Side-chain requirements for a nanobody against a Nocardia HNH endonuclease

The site considered here, on an HNH endonuclease from Nocardia, poses a problem of mixed chemistry. Its helices and loops place histidines and arginines among hydrophobic side chains, so a binder must cover nonpolar surface while compensating the polar groups from which it displaces water.

The target sequence, possibly one domain of the protein, is: MSTDRDRVAEVLSRIDAANARIERTGELGEQVGGGRAPSRSATFKCASADLHIATQARNQLLIDMVGDAESVPAELAAQLRMTGRHAASVLQIARTGTEQLQRHTFGFITTK

The starting nanobody (VHH) is: EVQLVESGGGLVQAGGSLRLSCVASGIDFGYGLLAWYRQPPGNERDWVATIFNIHASYADSVKGRFTVSRDNAKNTLYLQMNSLEPEDTATYYCWDEFADIWGQGTLVTVSS

A model of the two together, with the target as the first chain:
């Protein structure tokens, strides 16, 4: 029993929570030189995965709410805290993007 | 296809300024964990700066002189470099840690 407003609020809340968890690790400012990517704690890695999944859920919700329309309404993009250009890019990926890009953006391949 | 493309490099005199850009296509920089690295000629790649949301961190050698920022509407990461020194001469790379994708680099040469 979720309205579109409730679905949007839930996905944005998940994104915000994951961001806060990442920030609370304190790992963003503690990188030491040496030419390699930083070593991340298990807590950081879990929160990063949660952020990725929540972002995919936002993108899934966008394509569900846009339906068969040719473009993303500006009001829908704003509800999802996206610019019109960003929302349009996500929709284009869903319809004509590569499989790799679709899996990254949505967590599954969106073309039939 | 997924790409990060850096630009804005060039030849500049010591004390000068440059602004580097990194534009993403095919991925969403939204809540990404983004970084700048640099590789001086004949040396290993070194961390320069990281940005996540509004949190930015910097290597000690660039603190106070460089500023990392991003514009999610343009899917672009920036590095403002002021008070440049010859030791800043390097190829600069952007990195999206969550996607594990690197750009091809842009060369910055700082002359005495």

All structures and outcomes are computed rather than measured, with each predicted complex scored at its interface. Numbering is sequential along each chain and follows no antibody convention. Mutations are always in the binder, and each design is compared with its parent, the best design up to that point.

1. D28Y, in CDR1, makes predicted binding stronger. The original aspartate hydrogen-bonds to target H86. Tyrosine keeps that partner, adds a hydrogen bond to target R58 and a backbone hydrogen bond to target H104, and lies against target N59, H86, V90 and T105. Binder Y31 also gains hydrogen bonds to target H52 and H104. A ring with a polar tip plausibly suits this partly nonpolar patch better than a short carboxylate. This design becomes the parent.

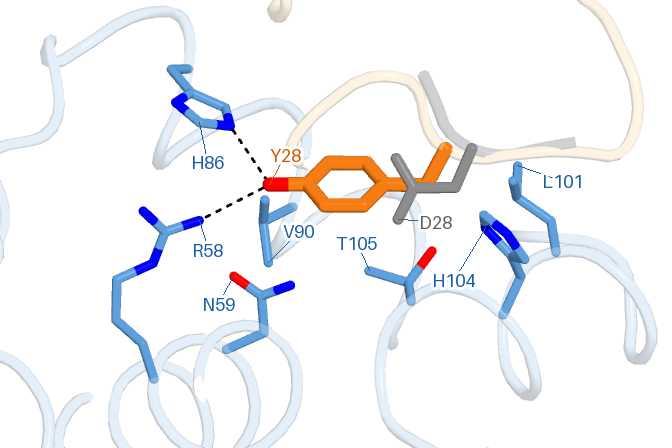
D28Y, with the old side chain in gray, the new one in orange and target residues, including R58, H86, V90 and H104, in blue. Dashes in these pictures mark polar contacts in a single prediction; some don't hold up in repeat predictions, and the text doesn't count them.

2. Y28D/Y31D is inferior by the score. The restored D28 has no stable contact, while D31 trades the tyrosine's contacts with target H52, T55 and H104 for a salt bridge to target R58. Binder I27 also loses target H104, and binder D71 its salt bridge to target R85. The new ion pair apparently cannot replace what the two rings provide, and the parent is kept.

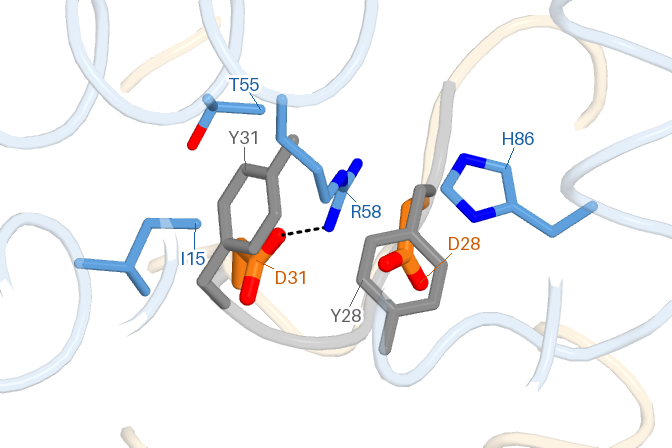
Y28D/Y31D beside target I15, T55, R58 and H86.

3. G26M/Y28N is expected to be a far weaker binder. In the parent, G26 only grazes target Q100 and L101, whereas Y28 is extensively engaged. The variant cannot be placed reliably, so its contacts are unknown. Asparagine may be too small to stand in for the ring, but its effect cannot be separated from that of methionine.

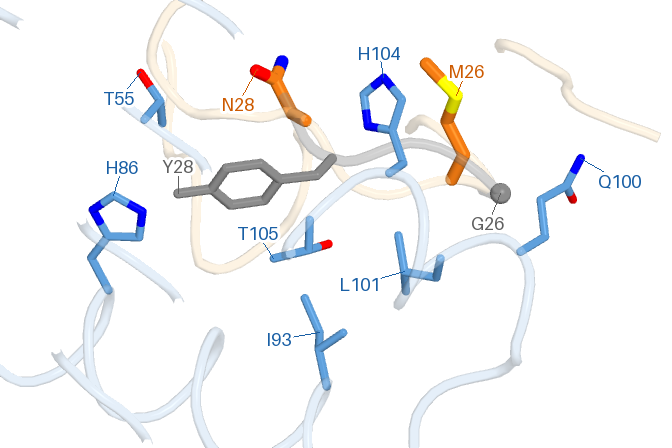
G26M/Y28N overlaid on the parent's pose, near target H86, Q100, L101 and H104.

4. With G26F/E97Q, predicted binding is much weaker. The parent's E97, in CDR3, forms a salt bridge with target R40, which a neutral glutamine cannot reproduce. Phenylalanine also adds bulk where glycine has no side chain. Either could be costly, and no dependable model of the complex emerges to distinguish them.

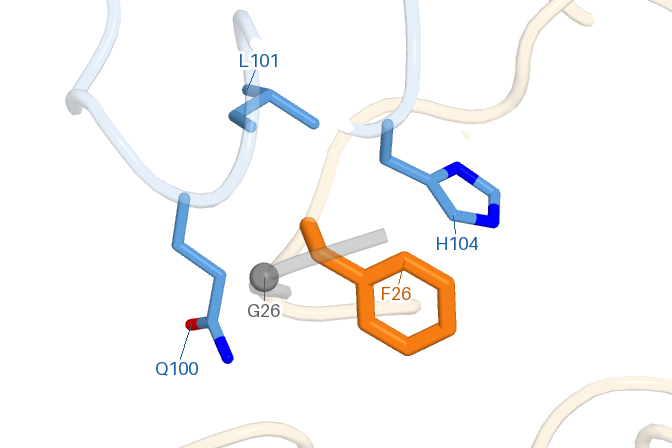
G26F overlaid on the parent's pose, beside target Q100, L101 and H104.

5. Y28R/W95L is far inferior by the score. Arginine brings positive charge to a position that contacts target R58, and leucine removes the broad CDR3 ring that rests on target A37 and P38. Repulsion and lost packing are reasonable suspects, although the variant's binding mode is unresolved.

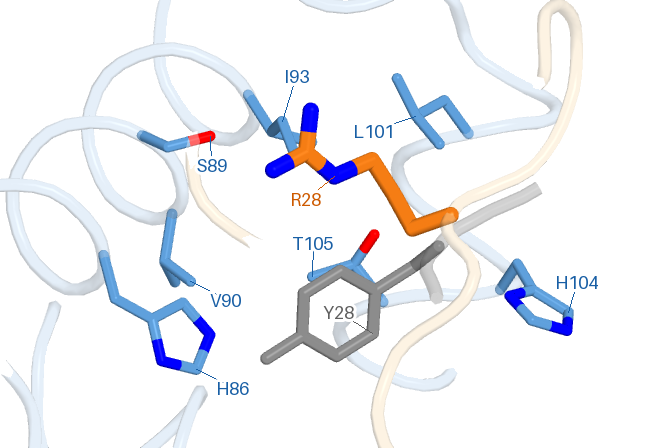
Y28R superposed on the parent's pose, among target H86, V90, I93 and H104.

6. For Y31K/N53T, predicted binding is far weaker. In the parent, Y31 hydrogen-bonds to target H52 and H104 and lies against both and T55, while N53 in CDR2 hydrogen-bonds to target N19. A flexible lysine is probably a poor substitute for a ring among histidines, but without a reliable pose neither mutation can be singled out.

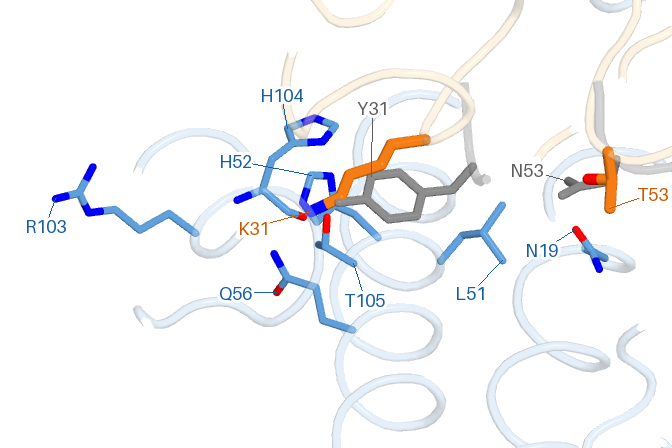
Y31K/N53T superposed on the parent's pose, with target N19, H52 and H104.

7. Y28F/L33M is expected to be a much weaker binder. Phenylalanine lacks the hydroxyl that allows side-chain hydrogen bonds from Y28 to target R58 and H86. Methionine replaces a CDR1 leucine that touches target L28 and F44. The hydroxyl may therefore matter, although the second mutation and an uncertain pose leave this unproven.

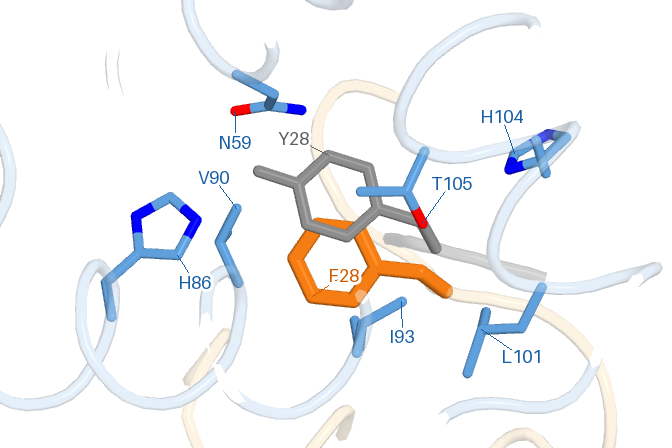
Y28F laid over the parent's pose, near target N59, H86, V90 and T105.

8. L33V leaves predicted binding essentially unchanged. The shorter valine still meets target L28 but no longer reaches target F44, which suggests that this particular contact is dispensable. The parent remains the D28Y design.

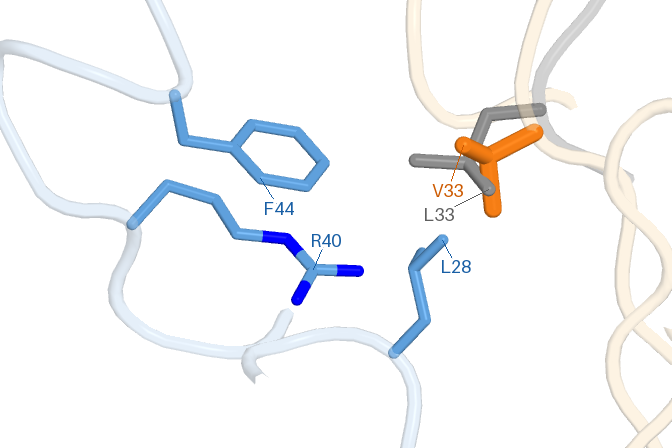
L33V with target L28, R40 and F44.

9. I27V/F52M is far inferior by the score. The parent's I27 rests against target H104, and its F52, in CDR2, covers target I22, L28 and L51. Both replacements stay hydrophobic but are smaller, so poorer packing is possible. No trustworthy pose is available to test that explanation.

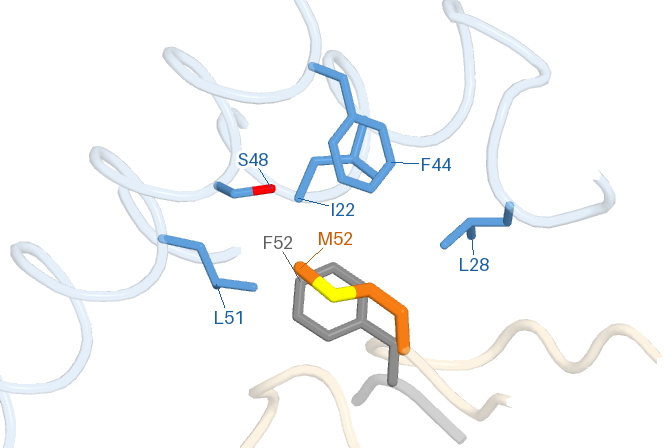
F52M beside target I22, L28 and L51.

10. Y28A/F98Y gives much weaker predicted binding. Alanine removes both the ring and the hydroxyl of Y28, while the CDR3 mutation adds a hydroxyl to a ring that contacts target S48 in the parent. The variant has no well-defined placement. The truncation is chemically the more drastic change, though this design alone cannot apportion the loss.

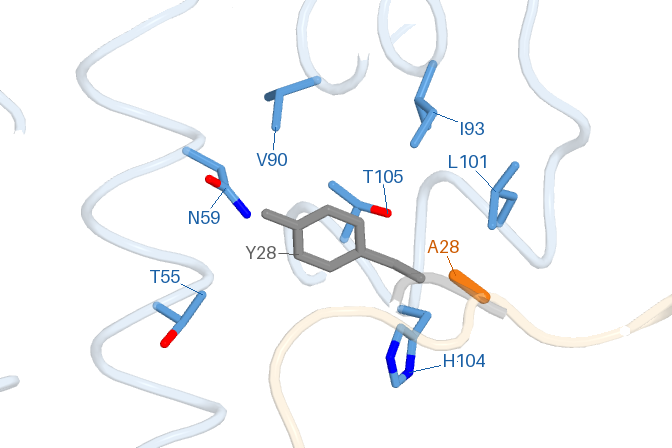
Y28A among target N59, V90, H104 and T105.

11. Y28D/Y31K is expected to be a far weaker binder. Both tyrosines that engage the region around target H104 are removed, and no reliable complex is predicted. Design 2 differs only in having aspartate at position 31 and suffers less, perhaps because target R58 can pair with aspartate but would repel lysine.

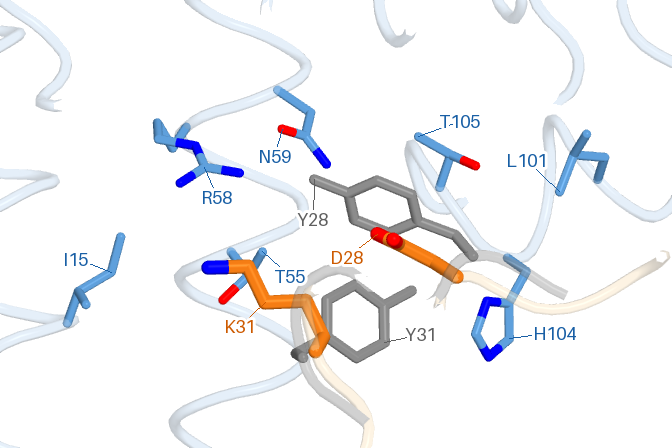
Y28D/Y31K laid over the parent's pose, with target T55, R58, N59 and H104.

12. G26M/Y31V is much inferior by the score. M26 now lies against target L101 and H104, but V31 retains only target T55, giving up the tyrosine's hydrogen bonds. Binder I27 shifts from target H104 to I93, and binder Y28, though newly against target H104, loses its hydrogen bonds to target R58 and H86. The added packing seems to come at the expense of the loop's polar network.

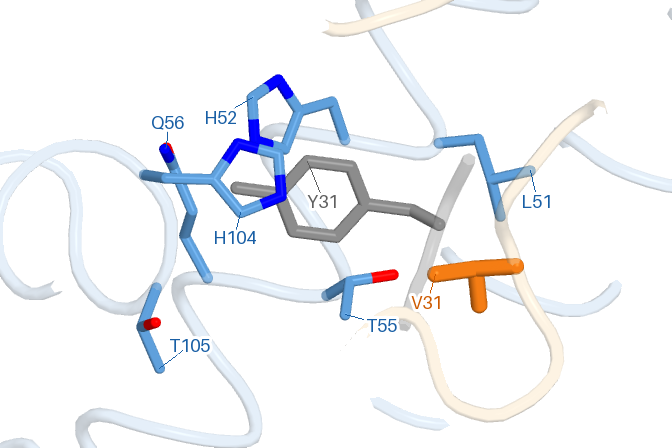
Y31V near target H52, T55 and H104.

13. With L33V/F98Y, predicted binding is stronger. Y98 extends the phenylalanine's contact with target S48 to A49 and H52, while V33 only brushes target L28, R40 and F44. Binder F52 gains contact with target E23, and binder Y31 loses its hydrogen bond to the backbone of target H104. Since L33V alone is neutral, the gain probably comes from F98Y, at least alongside valine, which also points to Y28A as the liability in design 10. Both mutations are carried forward.

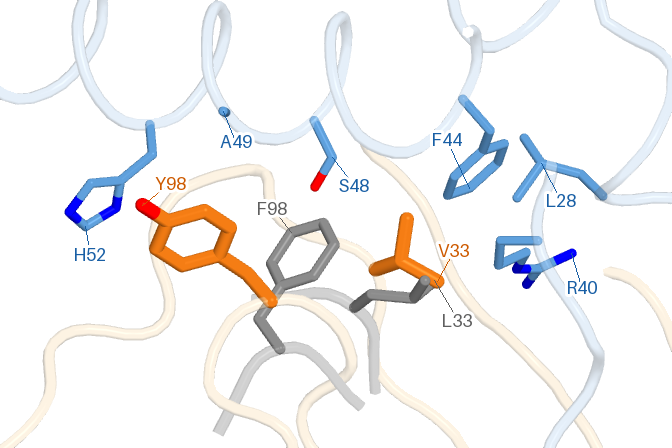
L33V/F98Y with target L28, F44, S48, A49 and H52.

14. F52L/S57T, in CDR2, is superior by the score. Leucine gives up target L51 but keeps target N19, I22, E23 and L28. Threonine preserves the serine's hydrogen bond to the backbone of target L28 and adds packing against target L28 and G29, plausibly through its extra methyl group. Neither mutation is tested alone, so the gain belongs to the pair, and this design becomes the parent.

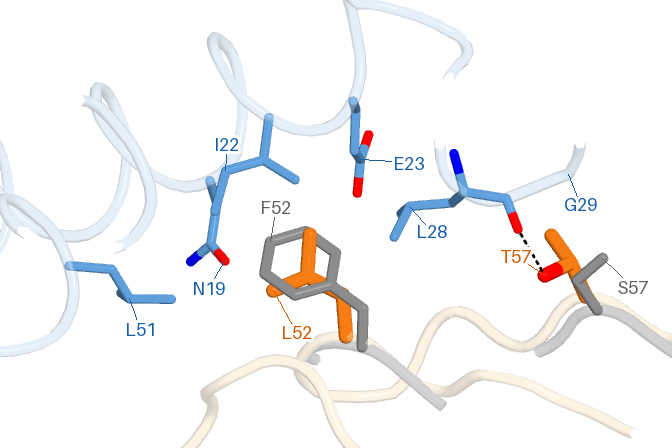
F52L/S57T beside target N19, I22, E23, L28 and G29.

15. Y28R/T57S makes predicted binding far weaker. Serine lacks the methyl group of the threonine that meets target L28 and G29, and arginine again replaces the tyrosine bonded to target R58 and H86. The pose is undetermined, but the parallel with design 5 suggests that arginine suits position 28 poorly.

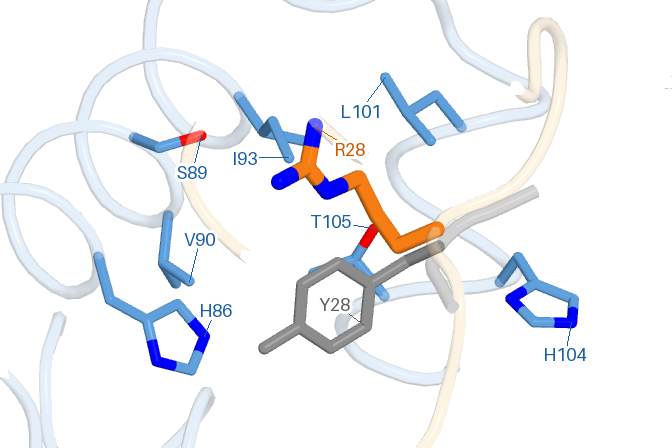
Y28R overlaid on the parent's pose, near target H86, S89, V90 and H104.

16. Y28W/Y31A is expected to be a much weaker binder. Tryptophan contacts target H86 and I93 and keeps the backbone hydrogen bond to target H104, but the bonds to target R58 and H86 disappear. Y31, which in this parent lies against target R58, gives way to an alanine touching target L51. Hydrogen bonds from binder E1 to target Q100 and from binder Y37 to target Q31 are also lost. A larger ring apparently does not offset these combined losses, and the parent is retained.

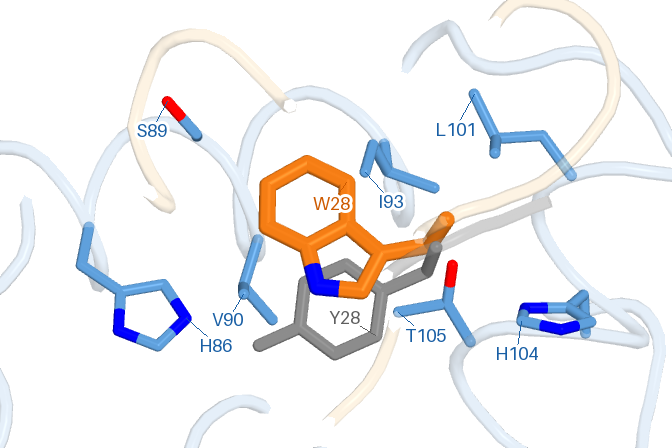
Y28W among target H86, V90, I93 and H104.

The best design overall is design 14, which carries D28Y/L33V/F52L/S57T/F98Y. Its interface is predicted with confidence, and it is expected to be a far stronger binder than the starting nanobody.

Its sequence is: EVQLVESGGGLVQAGGSLRLSCVASGIYFGYGVLAWYRQPPGNERDWVATILNIHATYADSVKGRFTVSRDNAKNTLYLQMNSLEPEDTATYYCWDEYADIWGQGTLVTVSS

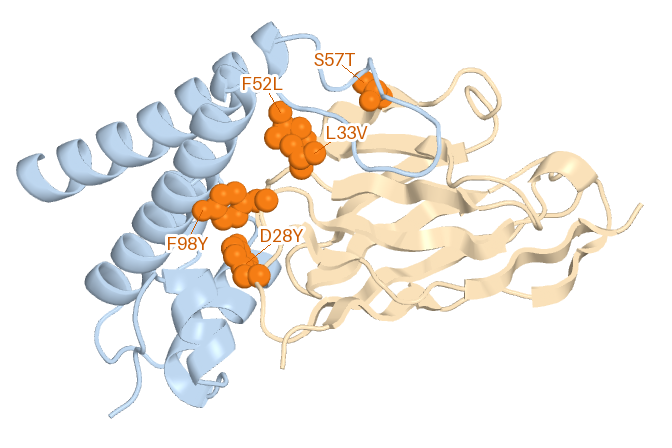
The whole final complex, with the target in pale blue, the binder in pale orange and side chains that differ from the start as orange spheres.

The predictions favor, above all, tyrosine at binder position 28, where it packs against target V90 and T105 and hydrogen-bonds to target R58 and H86. They also favor tyrosine at position 98, against target S48, A49 and H52, and retention of Y31, although its partners vary between models. Around target L28, the preferred binder combination is an aliphatic residue at 33, leucine at 52 and threonine at 57. Unchanged binder residues complete the modelled interface: I27 meets target H104, W95 covers target A37 and P38, and E97 pairs with target R40. In the framework, Y37 and W47 engage target Q31, R45 bonds backbone to backbone with target G35, and D71 pairs with target R85.

The main change to avoid is replacement of Y28 or Y31, since every design that does so has weaker predicted binding, even with another aromatic residue at 28. Bulk at binder position 26 and loss of the W95 ring or the E97 charge also warrant caution. All of these mutations occur in pairs, so their individual costs remain inferences. Overall, the predictions favor side chains that add packing while preserving hydrogen bonds to the site's polar groups.